Q: How can a small protein grip a surface that mixes greasy side chains with charged, flexible ones? That is the problem on this DUF6883 domain-containing protein from Pseudomonadota.

Target: MATMPNADFAVVEDGKLLAYILDPSHKDGWPKGLFLAAQGFNVLDVESVRDALLVHGRTNQVSETVQTAFGVKYRVDGPMRAPAGDVQVRTVWQIDTGQTAPRFVTMVPLPRRL

Starting 64-residue minibinder: DEEEDEEFDEEEKEFMKIMKKGGKQYQEIYKEMKKNPGDEELMKKLKEFLKEQKEFLDEYYGKE

Here is the predicted structure of the unmutated complex.
């Protein structure tokens, strides 16, 4: 599997950070923000989190590509660099039909391999 | 948008189940920190909580 197309142009929108992943009151986002904080991220340093997600998306291989009615989703599995050490993470990105830059959709930690 | 995503994969579903065990305390600490910005005792409480959460999460996630 290759890295996702146009990875160098990927973006993580402010809304995905401030109103979802890093918002402790978001119904689906708060566990992800807690996980990141537990890995040593300062969740008030939004740019450090953005950079870690972008690096993850640019440096790991696509594990799955999903065609949708509105574009192509890329699942990217691999280590993310965190202050407390590397952790296995899936980031999900989408290139909308007619666009070229992947936009961040979500992330989830991956379980330890046994 | 993301909160209504019915495309959650099995890894995300499992992660959410595991996090329910500890999430209430995180949200309560956050709520108190908004009321008392810069409170040193709340910062210490958060730091201790996060250390415990990392130890807990290392059973399921974390470094290889």

A: The binder sets three helices against a nonpolar stretch including target P31, L34, F35 and P109, bordered by lysines and arginines. All structures and binding effects here are computed, not measured. Each mutant is made from, and compared with, the incumbent, the best binder so far.

Q: What does G62F do?

A: Predicted binding is about unchanged, so the start remains the incumbent. The loop glycine only grazes the target, whereas phenylalanine lies against target F35 and P109 through R112. Binder L57 and Y60 lose contacts, perhaps cancelling any benefit.

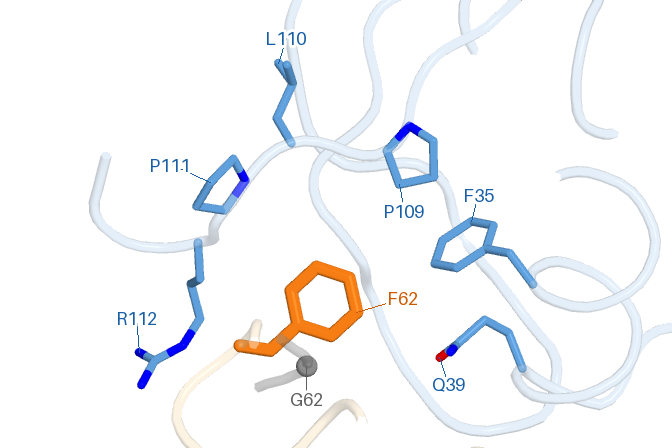
G62F near target F35 and P109 through R112, with the old side chain gray, the new orange and target residues blue. Throughout, dashed lines are the polar contacts of just the one model drawn; only those that persist from model to model count as bonds in the text.

Q: And F8M with E12D?

A: The predicted effect is neutral, and neither is kept. Loop position 8 lets go of target D28, while the shorter acid in helix 1 still forms a salt bridge with target K32 and touches V108.

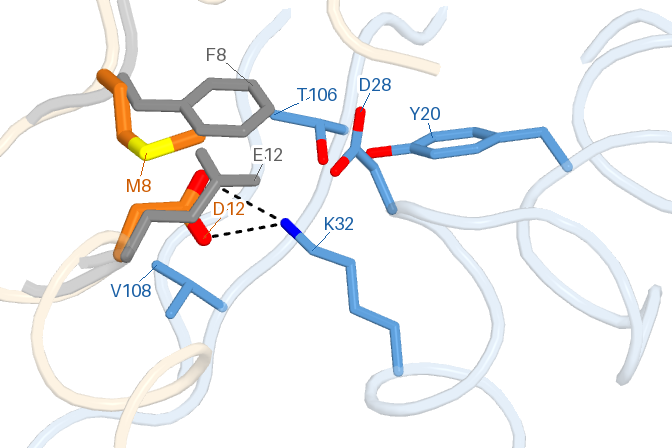
F8M and E12D with target D28, K32 and V108.

Q: What about Y60V?

A: It is predicted to bind better and becomes the incumbent. Both residues, late in helix 3, make a backbone hydrogen bond with target R112, but valine also rests against P111. A compact nonpolar group probably suits that proline ring. Binder D5 also gains a salt bridge to target K73.

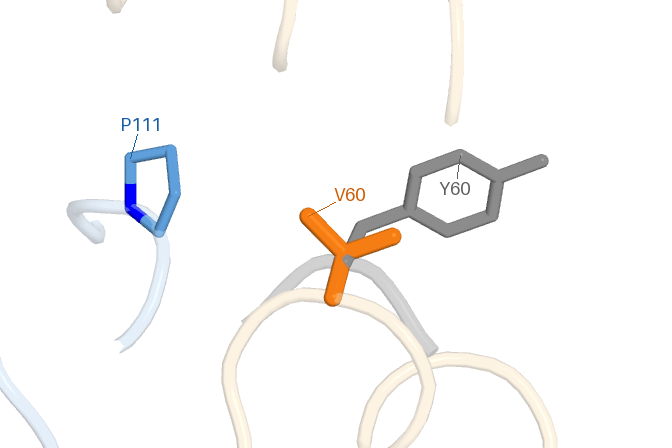
Y60V beside target P111.

Q: How does E7N fare?

A: There is no clear predicted change, and the incumbent stays. This loop glutamate has no stable contact, and asparagine merely brushes target R75. Binder D5 loses its salt bridge at no evident net cost.

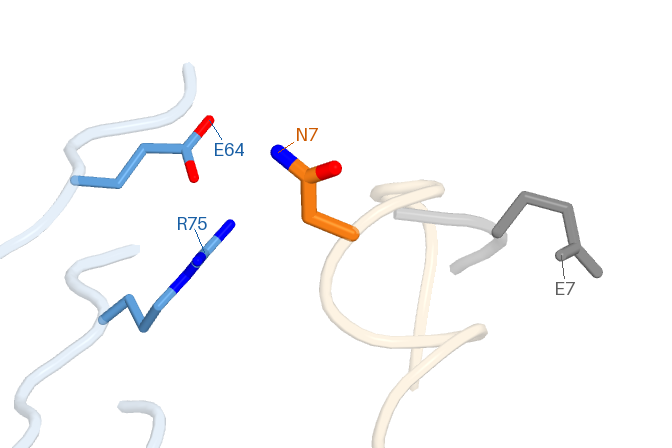
E7N near target E64 and R75.

Q: And E11D?

A: Predicted binding stays level, so it is set aside. In helix 1, glutamate touches target L110 and P111. Aspartate keeps L110 but exchanges P111 for a salt bridge with R90, apparently an even trade.

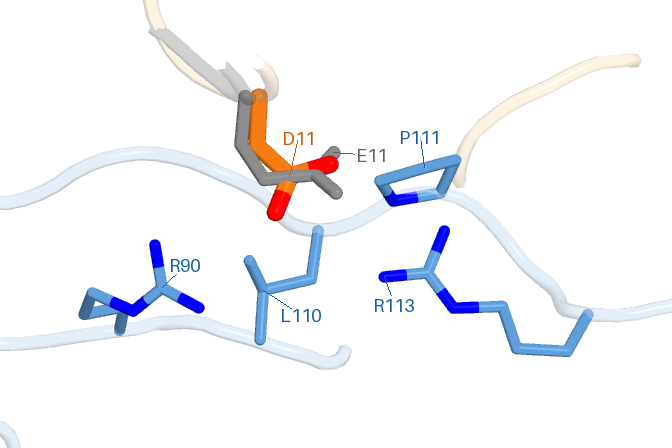
E11D with target R90, L110 and P111.

Q: What does D1F do?

A: The predicted effect is negligible, and it is dropped. Neither residue at the binder's tip holds a contact with the target.

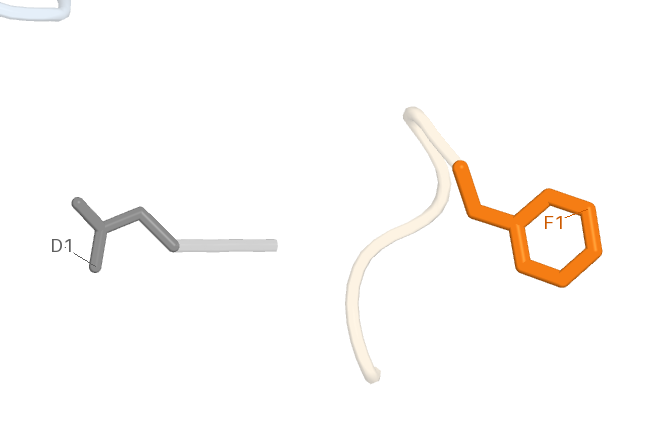
D1F, with no target residue close enough to draw.

Q: What about Q53F with Y61I?

A: This mutant is a poorer predicted binder and is discarded. Both sit in helix 3. Position 53 touches target L34 either way, but tyrosine 61 spans target F35, P109, L110 and P111, while isoleucine reaches only P111, and the binder shifts. Losing the broad ring is a plausible cause, though the mutations are not separated.

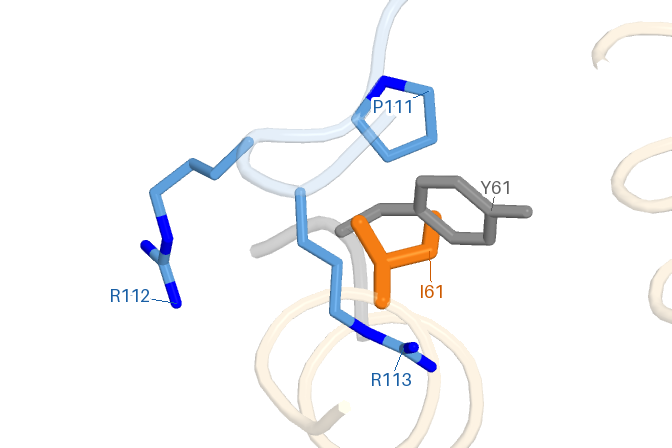
Y61I with target P111, R112 and R113.

Q: And Y26F with V60A?

A: The pair gives a predicted loss, so the incumbent stands. Without its hydroxyl, the helix 2 ring trades target P24 for A37, keeping G33 and L34. Alanine 60 retains the backbone bond to target R112 but misses P111. Either change could be responsible.

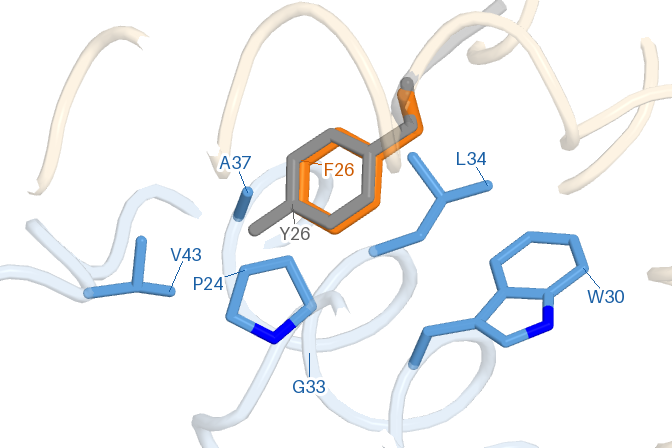
Y26F with target P24, G33, L34 and A37.

Q: How does L50A fare?

A: It is predicted to bind far worse and is dropped. Leucine in helix 3 touches target A37, and alanine touches both A37 and A38, so the contacts don't explain the loss. Leucine's bulk may fill space or brace the binder's helices.

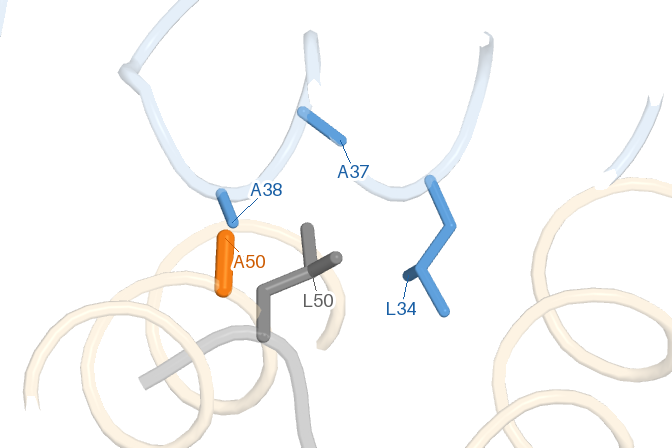
L50A with target L34, A37 and A38.

Q: What about M19A with Q27P?

A: They bring a large predicted gain and form the new incumbent. Alanine in helix 1 keeps target P31 but releases L34. In helix 2, glutamine's hydrogen bond to the target P24 backbone gives way to proline nestling against P24 and W30. Binder K20 now reaches target P31 and the K27 backbone. A smaller residue and a rigid ring may seat the helices more snugly, but the credit cannot be divided.

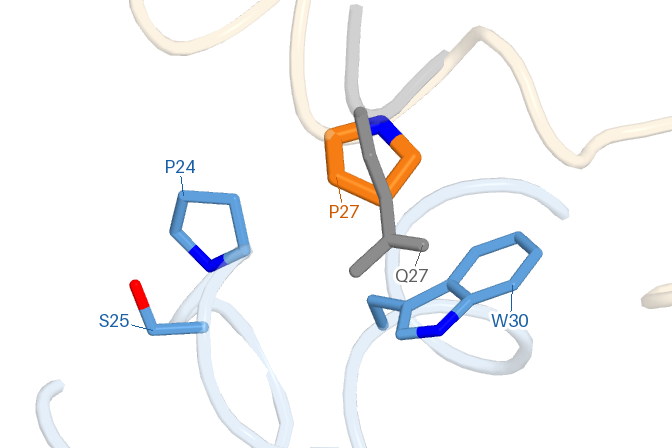
Q27P with target P24, S25 and W30.

Q: And K31Y with E64Q?

A: Predicted binding hardly moves, and neither is kept. Tyrosine in helix 2 abandons lysine's contacts with target P24 and S25. The terminal glutamine, still beside target R113, adds an R112 contact and hydrogen bonds to the D86 and R113 backbones, possibly compensating.

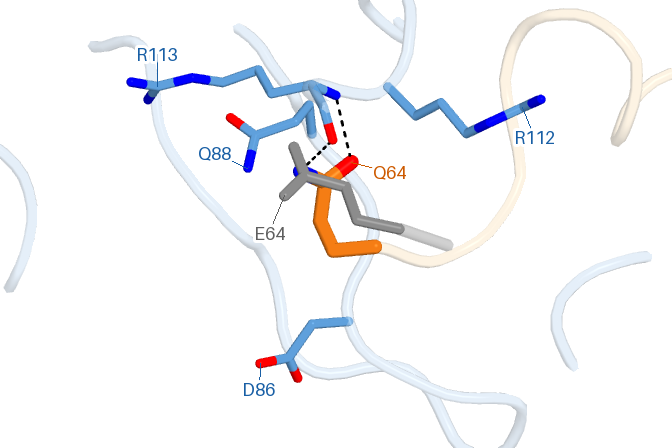
E64Q with target D86, R112 and R113.

Q: What does Y61D do?

A: The predicted effect is strongly negative, so the incumbent stays. Aspartate keeps target P111 and bonds to the R112 backbone, but leaves P109 and L110. The binder shifts, breaking the salt bridge between its E12 and target K32. As with isoleucine, this suggests that the patch needs a broad ring.

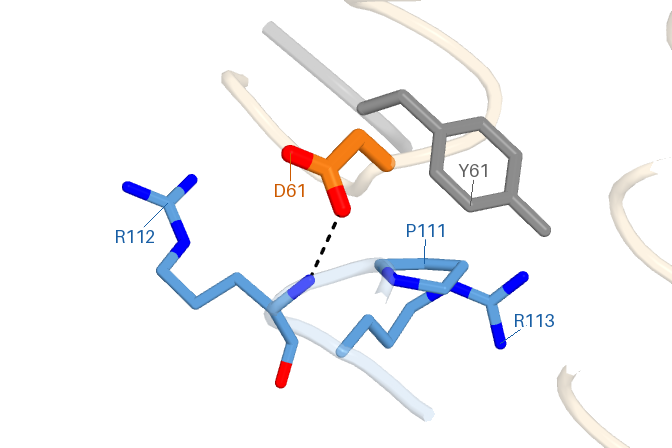
Y61D with target P111, R112 and R113.

Q: What about K31R with L57R?

A: This is a much poorer predicted binder and is discarded. Arginine 31 only skims target P24 and S25, losing lysine's hydrogen bond. In helix 3, leucine 57 leans on target F35, whereas arginine just grazes L34. Since the K31Y mutant tolerates losing lysine's contacts, a charge beside this greasy patch is the likelier, though unproven, culprit.

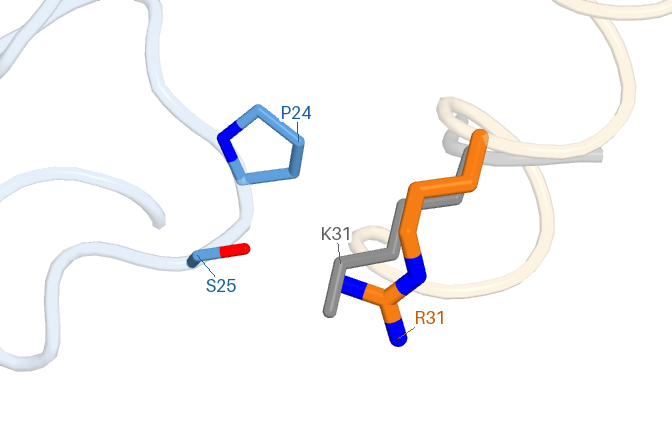
K31R with target P24 and S25.

Q: And E7N with K34I?

A: The predicted effect is positive, making this the incumbent. Position 7 loses faint contacts with target R75 and R90, and isoleucine in helix 2 touches target L44 less than lysine does, so the contacts don't explain the gain. E7N alone is neutral in an earlier incumbent, which hints at K34I without isolating it.

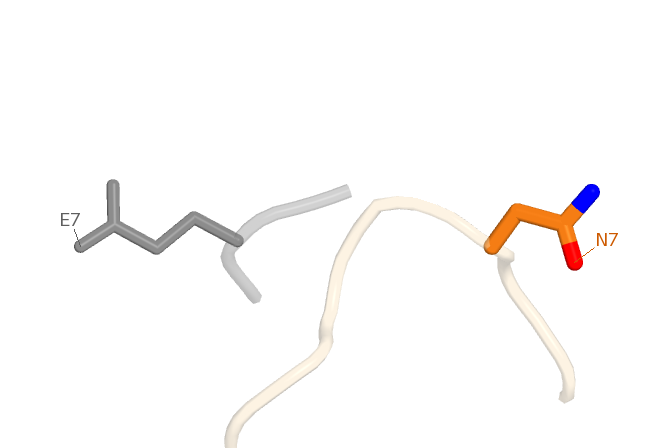
E7N, with no target residue close enough to draw.

Q: How do P27M and K31E fare?

A: Together they cause a large predicted loss and are dropped. Methionine keeps target P24 and W30 and adds S25, while glutamate loses lysine's hold on P24 and S25. Binder K20, M33 and L57 also lose contacts. Proline's rigidity may matter more than reach, though the charge reversal could contribute.

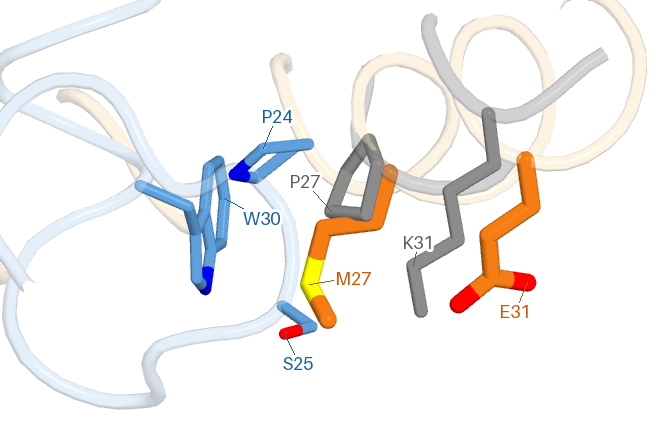
P27M and K31E with target P24, S25 and W30.

Q: What about K63T?

A: Predicted binding is much the same, so the incumbent remains. In the binder's tail, threonine keeps lysine's contact with target G85 and adds A84, to no evident advantage.

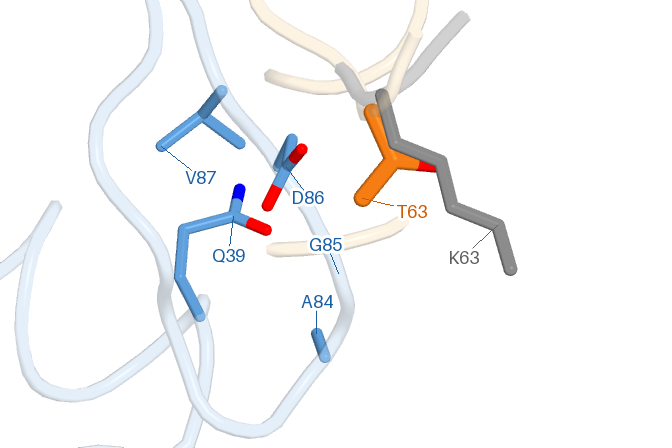
K63T with target A84 and G85.

Q: And E11D with G62P?

A: The predicted effect is neutral, and neither is kept. Aspartate still touches target L110 and adds salt bridges to R90 and R113, while proline meets target R112 more fully than glycine. Salt bridges at the rim may earn little because water competes for the charges.

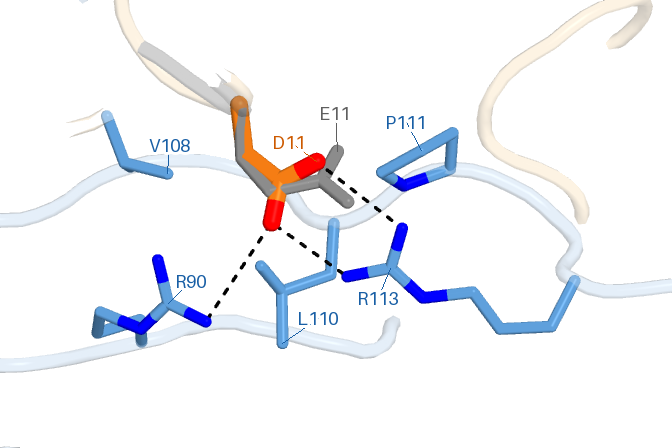
E11D with target R90, L110 and R113.

Q: What do D58E and E64P do?

A: The mutant is predicted to bind worse and is discarded. The longer acid in helix 3 keeps its backbone bond with target R112 but loses the hydrogen bond to Q39. Proline 64 touches target Q88, giving up glutamate's contacts with R112, R113 and L114. Either loss might account for the result.

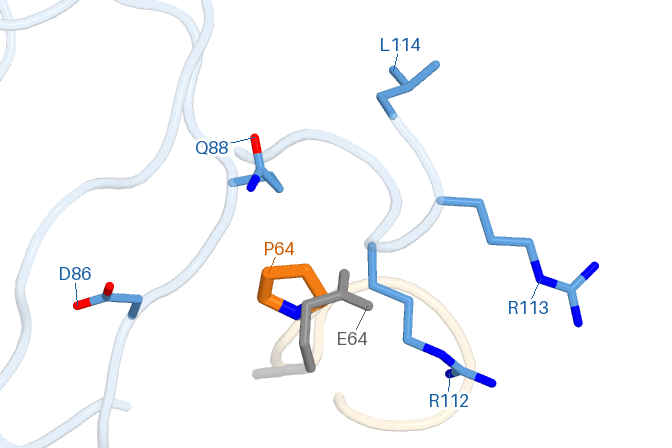
E64P with target Q88, R112, R113 and L114.

Q: Which design comes out best?

A: The incumbent carrying E7N, M19A, Q27P, K34I and Y60V. It is predicted to bind far better than the start, with a confidently modelled interface.

Final sequence: DEEEDENFDEEEKEFMKIAKKGGKQYPEIYKEMIKNPGDEELMKKLKEFLKEQKEFLDEVYGKE

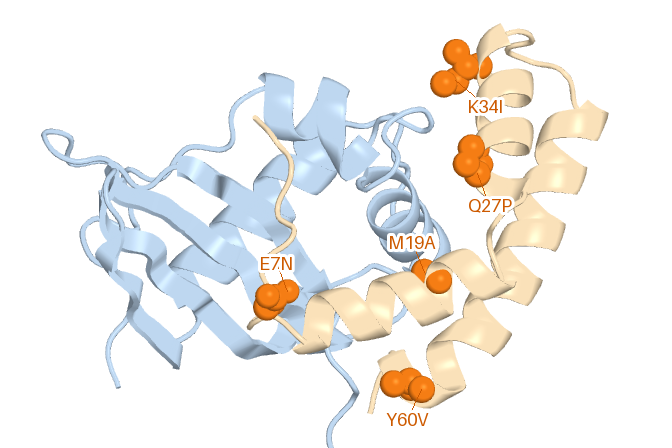
The final complex, target pale blue and binder pale orange, with side chains that differ from the start as orange spheres.

Q: What does this target want from a binder?

A: The predictions favor well-fitted nonpolar side chains: an aromatic ring at binder 61 across target P109 through P111, compact valine at 60 against P111, and leucine at 50 by A37. Mutations made in pairs also support proline at 27 against target P24 and W30, alanine at 19, leucine at 57 on target F35, and isoleucine at 34. Binder F15, never varied, covers target P31 and F35.

Around these, the favored design pairs binder acids 9 and 12 with target R90 and K32, and binder D58 with target Q39, but extra rim salt bridges bring no predicted gain. The predictions argue against shrinking binder 50, removing the ring at 61 and, less certainly, placing a charge at 57 or replacing proline 27.